# Reading a nanobody interface edit by edit: a bacterial Crp/Fnr-family regulator

Target, a transcriptional regulator of the Crp/Fnr family from Bacteria: MADSLETFDVQQFLSKAGVGKTIASFSKGSPIYAQGDTCDAVYYVQDGTIKLTVVSESGKQATIALLNPGDFAGEECMSTLQPFRSASATALTDCVLLRLTKIEMKRVVDAEVAMSGLFIAHLLARTNRIQADLIDQLFNSSEKRLARTLLLLANFGKEGVTETLVPDISQETLAAMIGCTRSRVNFFLNRFRKLGFIDYDERIRVNKSLLQVILHD

Starting nanobody, numbered straight along the chain: QVQLQESGGGLVQAGGSLRLSCAASGRTDSIKAMGWFRQAPGKEREFVAAVFRPTGSTYYADSVKGRFTISRDNAKNTVFLQMNSLKPEDTAVYYCAGNRTGEWDTDGKGIDYWGKGTQVTVSS

The predicted pose of the binder on its target:
């Protein structure tokens, strides 16, 4: 992204603007705020990593983001229509955070071009990550189908533990068998190779670890 | 129940160094953050640096970042402020401060314990 924004010292800026007066330290595993809490402040991550999680009405939990130094947490507070935390924030590591009240954050963003730029860059980065995650979730069933097809073609699991090779078939043929595009097959094969689930030189060799793709819910 | 005692202040020429110490006594296990404020003549007291328990994380005022280092000794009852590349504008009374909450307000609100202060004078 823009190099000038990466050299911007948020602490220095907030000190000069007379905001960000509250510094909070959280030990690893400590809650920072909970889903459903009243939303009255935005946090800036000075050091450490924060994990955002949500719980569905059925009680299922999901990790929706990891936030690192330079990120904001709880920025949905800046919406005039959002009075409650949309997710829980937990310290994944020891953290040092700067807490800005909703009023302080609005004032600084409205009055200070550098802060507006930093905040917009943060929001754009978050949007890109969310879009990438959504795309991955939408196509997850194709990934499981490819993994299962590779295991079947390699006769994996027959008569105990054997290292098996997939027959010499094209990515176009795999795509047709699975019901997706060739480019998506290529994407998943490269991903499986990077993760060590498959190896290949001229043929695909399937490793036992590929089962992890099928077993994930 | 907690007493904070500063030492190490004095007179130094610009560009020089000083090391301040703050010894805590009493119920020191209740202190979750310790640090330093300073007050120059005619000015409001301002934040300098803080160190947090149990993480050992540190945080510095912009005006001293890169020149000052806050640290804690192995006994965990003493905090040090190493001040390098001192400037005349660093001249102030330096106060040790501590709190029980671990949330450190840089304006000094919510500080539970204050030391009596030690004078640092930086001559040109």
């Amino acid at each position: 992204m823009a190099d000038s924004l990466e050299t911007f010292d948020v602490q220095q800026f907030l000190s000069k603007a007379g905001v960000g007066k509250t510094i909070a330290s959280f030990s690893k595993g400590s809650p920072i705020y909970a889903q459903g809490d009243t939303c009255d402040a935005v946090y800036y991550v000075q050091d450490g990593t924060i994990k955002l999680t949500v719980v569905s009405e059925s009680g299922k939990q999901a990790t929706i983001a990891l936030l690192n130094p330079g990120d904001f947490a709880g920025e949905e507070c800046m919406s005039t229509l959002q009075p409650f935390r949309s997710a829980s924030a937990t310290a994944l590591t020891d953290c040092v955070l700067l807490r800005l009240t909703k009023i302080e954050m609005k004032r600084v963003v409205d009055a200070e071009v550098a802060m507006s730029g930093l905040f917009i860059a943060h929001l754009l980065a978050r949007t890109n990550r969310i879009q990438a995650d959504l795309i991955d979730q939408l196509f997850n069933s194709s990934e499981k189908r490819l993994a299962r097809t590779l295991l079947l073609l390699a006769n994996f699991g027959k008569e105990g533990v054997t290292e098996t090779l997939v027959p010499d078939i094209s990515q176009e043929t795999l795509a047709a068998m699975i019901g997706c595009t060739r480019s998506r097959v290529n994407f998943f094969l490269n991903r499986f190779r990077k993760l060590g689930f498959i190896d290949y030189d001229e043929r695909i060799r399937v490793n036992k670890s590929l089962l992890q793709v099928i077993l994930h819910d | 129940q907690v007493q904070l005692q500063e030492s190490g202040g004095g007179l130094v020429q610009a560009g020089g160094s000083l090391r301040l110490s703050c010894a805590a006594s009493g119920r020191t296990d209740s202190i979750k953050a310790m640090g330093w404020f300073r007050q120059a003549p005619g000015k409001e007291r301002e934040f300098v640096a803080a160190v947090f328990r149990p993480t050992g994380s540190t945080y510095y005022a912009d005006s001293v970042k890169g020149r000052f280092t806050i640290s804690r000794d192995n006994a965990k009852n003493t905090v040090f402020l190493q001040m390098n590349s001192l400037k005349p504008e660093d001249t102030a009374v330096y106060y040790c401060a501590g709190n029980r909450t671990g949330e450190w307000d840089t304006d000094g609100k919510g500080i539970d314990y204050w030391g009596k202060g030690t004078q640092v004078t930086v001559s040109s």

Nobody has measured binding for any design here: the structures and the outcomes alike are computed predictions.

## CDR2 near S27

Q: What does changing P to L at position 54, in CDR2, do to the starting design?

A: The mutant ranks far lower, so P54 stays. In the starting design P54 only grazes the target's S27, and with L54 the model finds no reliable placement for the nanobody. Little direct contact is at stake, so the cost may lie in losing proline's rigidity within the loop.

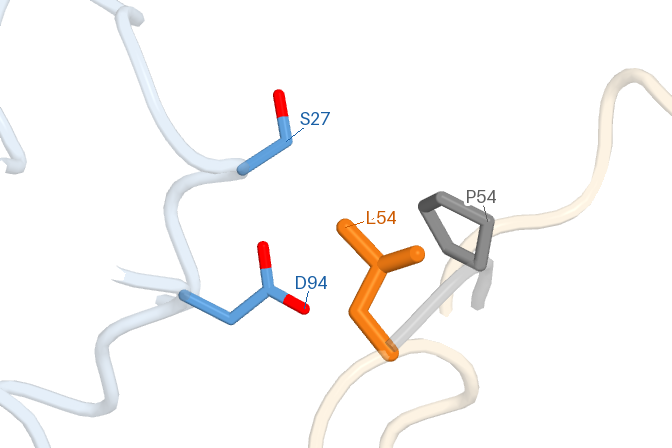
P to L at position 54, shown with target residues S27 and D94; the old side chain is gray, the new one orange and the target blue. These views use one predicted model apiece and draw its polar contacts as dashes; the description keeps to bonds found in a majority of the models.

## CDR3 along K21 to S25

Q: What if two neighbors in CDR3 change together, W to I at position 104 and D to N at position 105?

A: Predicted affinity is far higher, and both edits are carried forward. W104 packed on the target's I23 and paired with it backbone to backbone; I104 keeps only the pairing. D105 had a hydrogen bond to T22, while N105 lightly touches K21 and T22. Elsewhere, G102 gains a backbone pairing with S25 and D107 loses its packing on K21. A less bulky side chain at 104 may suit this stretch, but the pair was tested together and the contacts don't account for so large a gain.

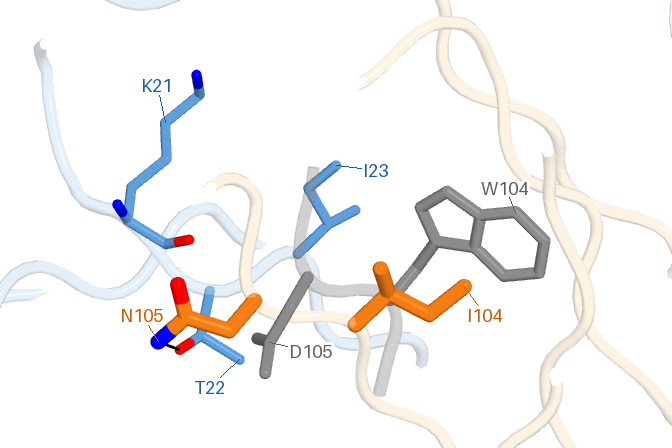
W to I at position 104 and D to N at position 105, with target residues K21, T22 and I23.

Q: Next along CDR3, what does D to L at position 107 do?

A: This edit is predicted to strengthen binding, and it joins the best design so far. D107 had no lasting contact with the target, whereas L107 packs on G20. The side chain of N105 also gains a hydrogen bond to the backbone of K21. Nonpolar leucine is probably better suited than charged aspartate to packing here.

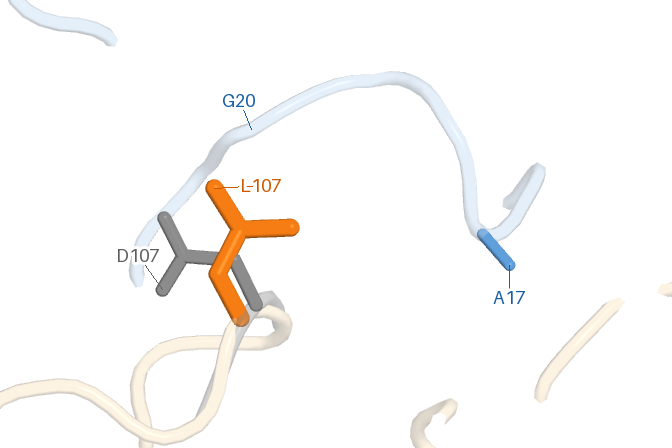
D to L at position 107, with target residues A17 and G20.

Q: Can CDR3 take G to Y at position 102 together with I to D at position 104?

A: Predicted affinity drops sharply, and neither edit is kept. G102 and I104 pair through their backbones with the target's S25 and I23, and the mutant has no dependable pose in which to look for those pairings. Placing a charge beside nonpolar I23 is a plausible problem, though the bulk of Y102 could matter as much.

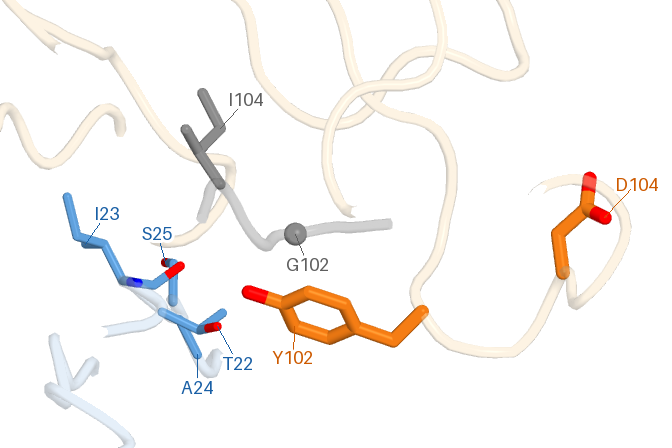
G to Y at position 102 and I to D at position 104, laid onto the earlier design's pose, with target residues T22, I23, A24 and S25.

Q: What about G to D at position 102 with E to Y at position 103?

A: The mutant ranks lower, and the best design so far is unchanged. D102 keeps the backbone pairing with S25 and adds packing on it. E103 packed on T22 and A24 and formed a salt bridge with the target's R99; Y103 packs on T22, A24 and F26 but has no charge to offer R99. That loss may outweigh the extra packing, although the two edits can't be separated.

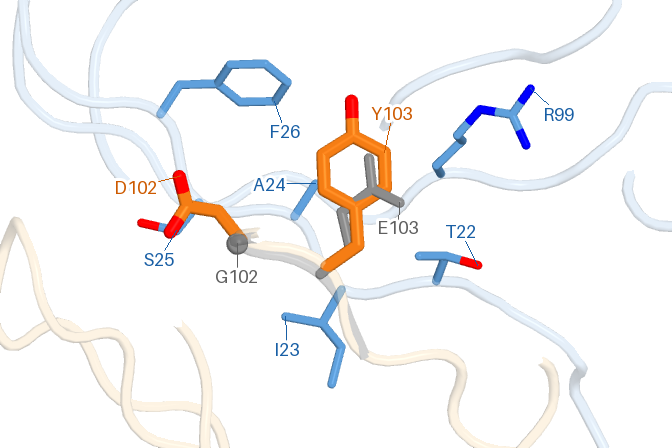
G to D at position 102 and E to Y at position 103, with target residues T22, I23, A24, S25, F26 and R99.

Q: And if only position 103 changes, from E to V?

A: The edit is expected to reduce affinity greatly, so E103 remains. V103 still packs on T22 and A24, and reaches I23 as well, but the salt bridge with R99 is gone. With no second edit to share the blame, this points to the negative charge as the valuable feature of E103.

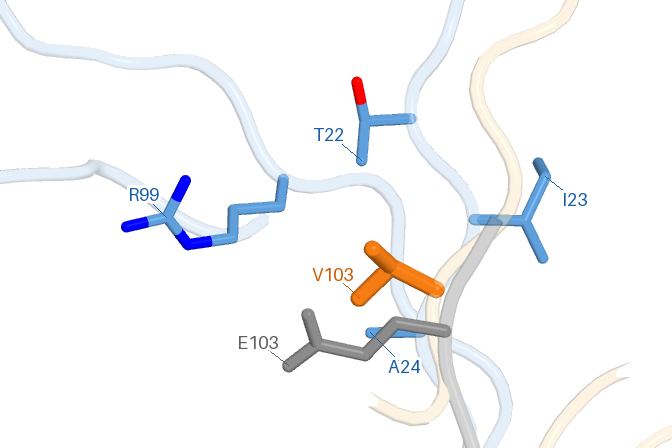
E to V at position 103, with target residues T22, I23, A24 and R99.

Q: Further along, what do T to D at position 106 and L to Q at position 107 do together?

A: Predicted affinity is far lower, and both edits are dropped. T106 paired with K21 through its backbone, bonded to K21's backbone through its side chain, and packed on K21 and I23. D106 here merely brushes G18 and V19. Q107 trades L107's packing on G20 for a faint touch on V19, and N105 loses its bond to K21's backbone. Polar glutamine may be a poor stand-in for leucine, but either edit could be responsible.

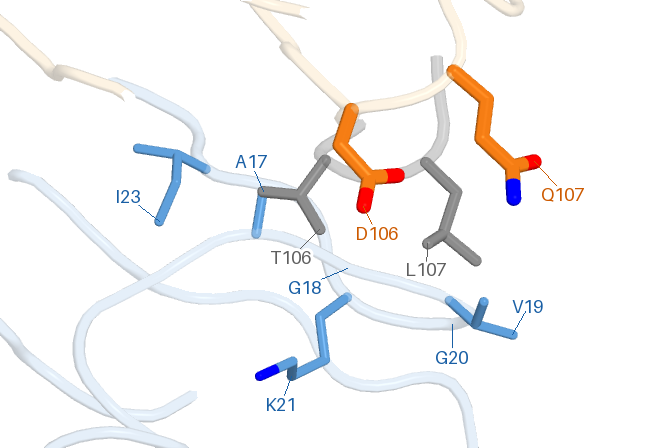
T to D at position 106 and L to Q at position 107, with target residues A17, G18, V19, G20, K21 and I23.

Q: The same two positions again: T to N at 106 and L to G at 107?

A: This mutant also ranks far lower, and the best design so far stands. The model can't place it with confidence, so its new contacts can't be read. Glycine has no side chain to replace L107's packing on G20, which may contribute, but the effect of N106 is not isolated.

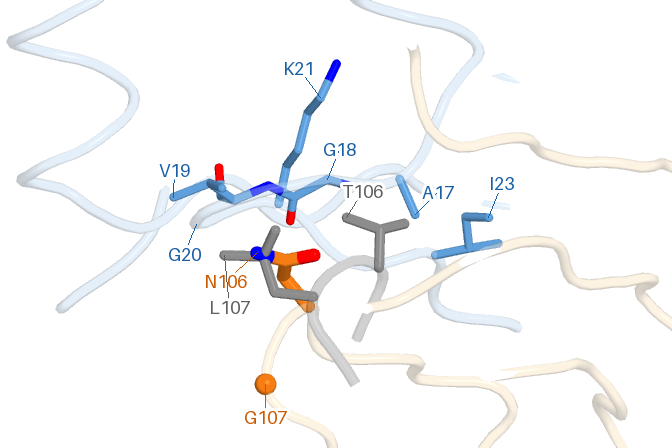
T to N at position 106 and L to G at position 107, with target residues A17, G18, V19, G20, K21 and I23.

## CDR2 near V96

Q: Back in CDR2, what does S to Y at position 57 do?

A: It is predicted to weaken binding, and S57 is retained. S57 makes only slight contact with the target's S25 and V96, while Y57 packs on V96. More contact comes with a lower rank, and the contacts don't explain why.

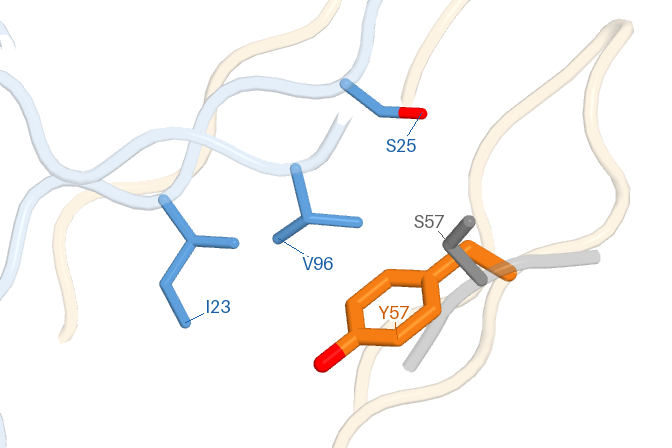
S to Y at position 57, with target residues I23, S25 and V96.

## CDR3 beside R99, with CDR2 alongside

Q: What if E becomes I at position 103 and I becomes L at position 104?

A: Predicted affinity decreases greatly, and neither edit is adopted. L104 keeps the backbone pairing with I23. I103 packs on A24 but loses both the packing on T22 and the salt bridge with R99. The missing charge is a likely cause, though L104 may add to it.

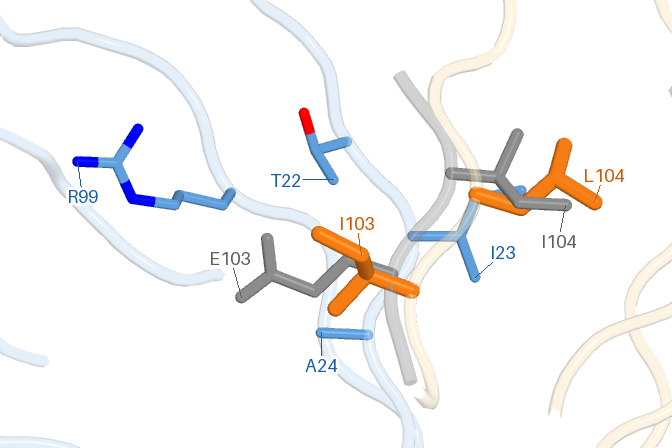
E to I at position 103 and I to L at position 104, with target residues T22, I23, A24 and R99.

Q: How does S to N at position 57 fare with I to E at position 104?

A: The pair is expected to reduce affinity by a large margin, so both original residues stay. No trustworthy pose emerges. S57 had little contact to lose; E104 would put a charge next to nonpolar I23, a plausible but unisolated cause.

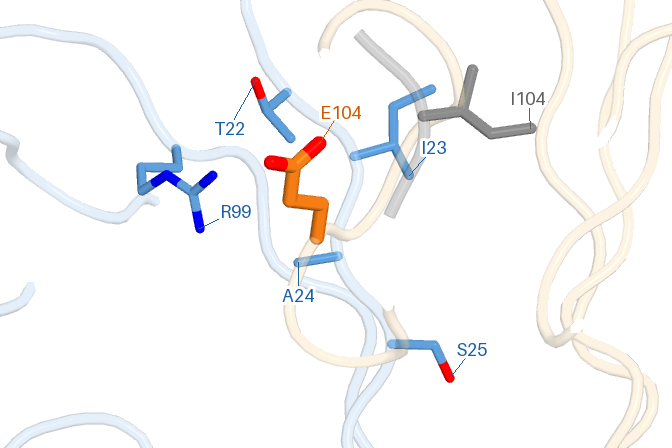
I to E at position 104, laid onto the earlier design's pose, with target residues T22, I23, A24, S25 and R99.

Q: What about one edit in each loop, F to N at position 52 and N to H at position 105?

A: The mutant ranks far lower and is set aside. F52 packs on the target's I23 and S25, while N105's side chain bonds to T22 and to K21's backbone. The mutant's pose is too uncertain to show what replaces them. Small, polar asparagine probably can't match phenylalanine's packing, but H105 may also do harm.

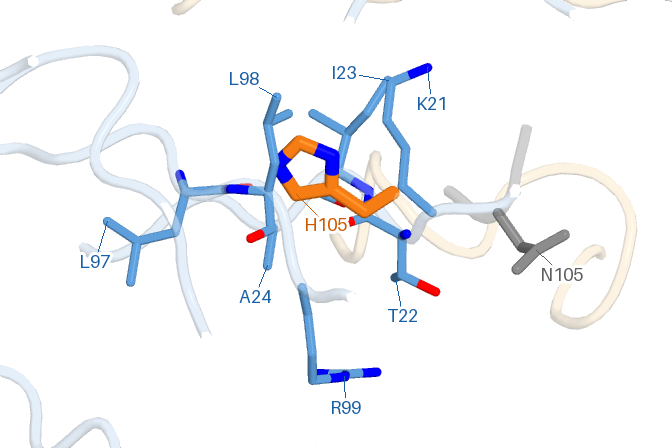
N to H at position 105, laid onto the earlier design's pose, with target residues K21, T22, I23, A24, L97, L98 and R99.

Q: Can E to S at position 103 work with I to Y at position 104?

A: Binding is predicted to weaken greatly, and the best design so far is kept. Again the model settles on no clear pose. Uncharged serine can't form E103's salt bridge with R99, which fits the drop, while the share due to Y104 is unknown.

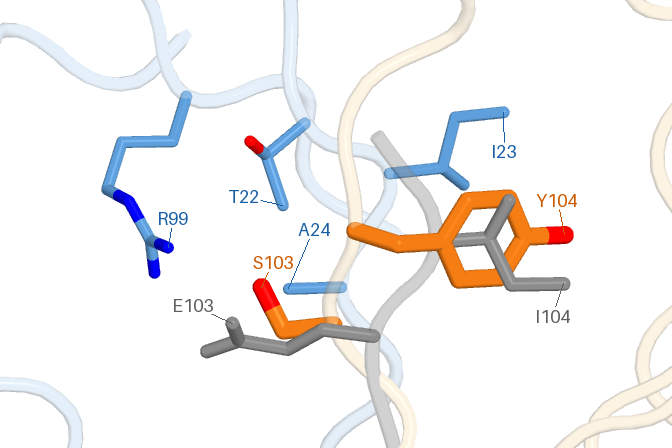
E to S at position 103 and I to Y at position 104, laid onto the earlier design's pose, with target residues T22, I23, A24 and R99.

Q: And Y to M at position 59 with E to H at position 103?

A: Predicted affinity is much lower, and both edits are rejected. Y59 packs on I23, Q46 and L98, and E103 bridges to R99; the mutant's placement is unreliable. Histidine can't supply glutamate's negative charge, but losing tyrosine's aromatic ring may matter too.

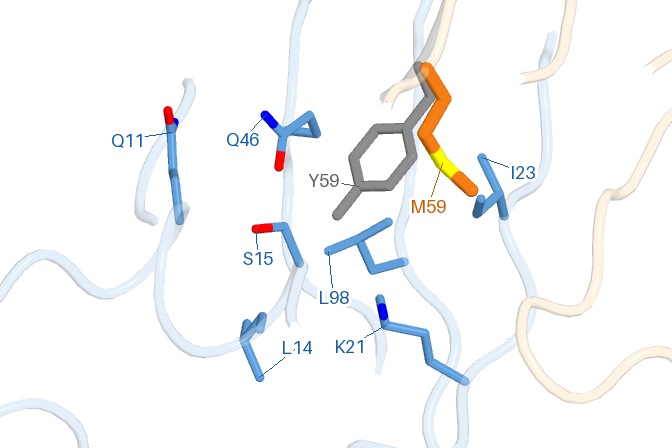
Y to M at position 59, laid onto the earlier design's pose, with target residues Q11, L14, S15, K21, I23, Q46 and L98.

## F52 over I23 and S25

Q: What do F to M at position 52 and L to T at position 107 do together?

A: The mutant ranks lower, so F52 and L107 remain. M52 still packs on I23 and S25. T107, however, has no lasting contact with the target, and N105 loses its bond to K21's backbone. Swapping leucine for smaller, more polar threonine is the likelier weakness, though M52 isn't cleared.

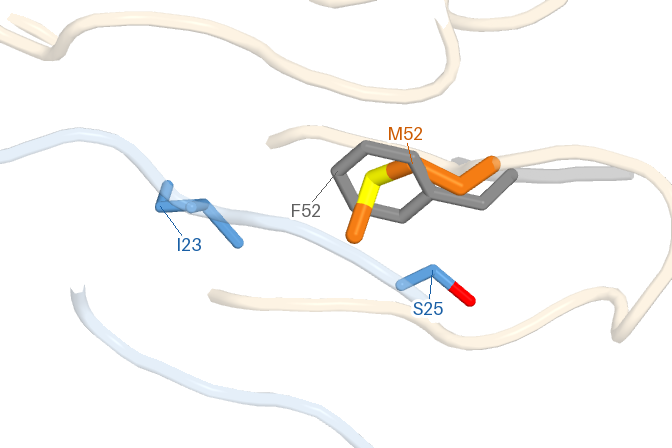
F to M at position 52, with target residues I23 and S25.

Q: And F to G at position 52, alone?

A: This single edit is expected to reduce affinity severely, and F52 stays. The predicted pose is no longer dependable. Glycine has no side chain with which to pack on I23 and S25, the simplest reading of the drop.

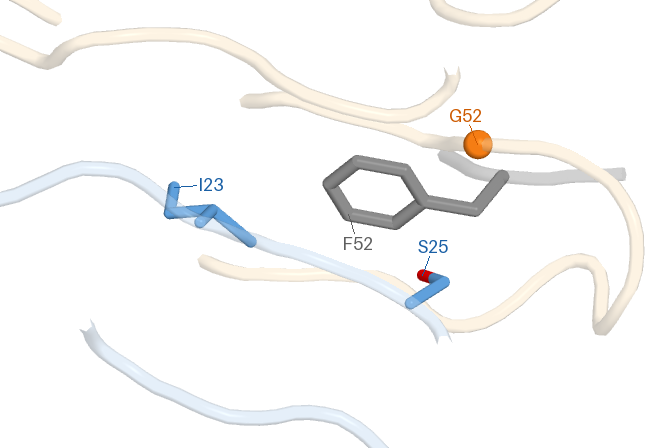
F to G at position 52, with target residues I23 and S25.

## CDR3 positions 102 and 106

Q: What happens with G to A at position 102 and T to D at position 106?

A: Predicted affinity increases, and both edits are carried forward. A102 keeps the backbone pairing with S25 and packs on it. D106 keeps its backbone pairing with K21, adds a salt bridge to it, and bonds through its side chain to the backbones of G18, V19, G20 and K21. Aspartate's negative charge plausibly suits positive K21. The same D106 appeared earlier beside Q107 and fared badly; here L107 is intact, but A102 is also new, so the cause of the difference stays open.

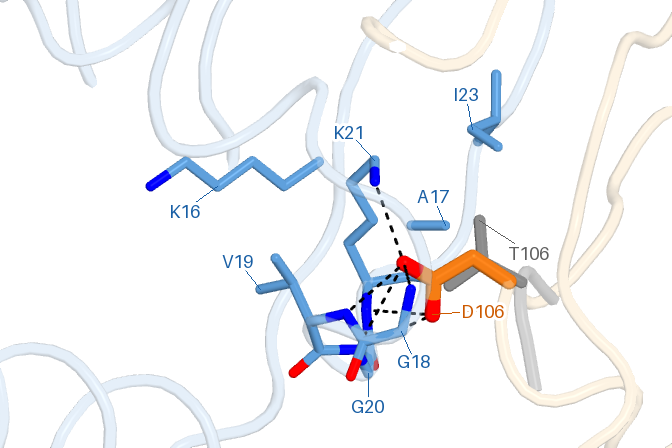
T to D at position 106, with target residues K16, A17, G18, V19, G20, K21 and I23.

The best design overall, predicted to bind far better than the start, carries G102A, W104I, D105N, T106D and D107L: QVQLQESGGGLVQAGGSLRLSCAASGRTDSIKAMGWFRQAPGKEREFVAAVFRPTGSTYYADSVKGRFTISRDNAKNTVFLQMNSLKPEDTAVYYCAGNRTAEINDLGKGIDYWGKGTQVTVSS

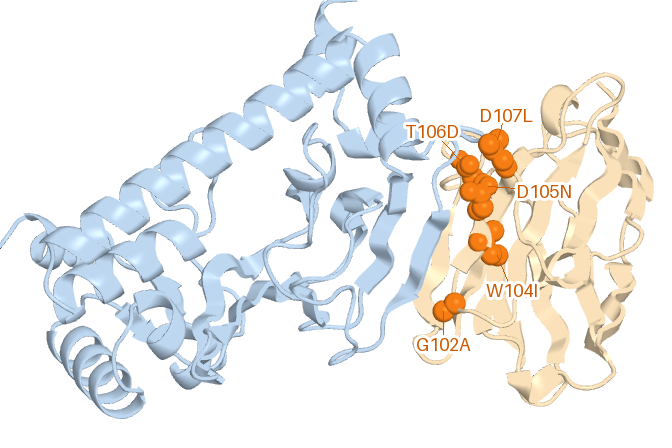
The whole final complex, target pale blue and nanobody pale orange, with the side chains that differ from the start as orange spheres.

## What this target wants from a binder

The predictions favor a CDR3 that runs along G18 to S25 of the target, with CDR2 packing beside it. Position 103 wants a negative charge for R99: every replacement ranks lower, including valine on its own. Position 104 does best with isoleucine; charged, tyrosine and leucine versions all rank lower, though always with a second edit. Position 102 seems to want something small, glycine or alanine, and position 105 an asparagine that can hydrogen-bond to T22 and nearby backbone.

Position 107 favors leucine; glutamine, glycine and threonine accompany lower ranks, never alone. Aspartate at 106 looks good for K21 and the glycine loop, but only with leucine beside it so far.

In CDR2, keep an aromatic side chain at 52, where glycine alone is very costly, and probably at 59. Avoid leucine at 54 and tyrosine at 57: added bulk there is not predicted to help, even where it adds contact.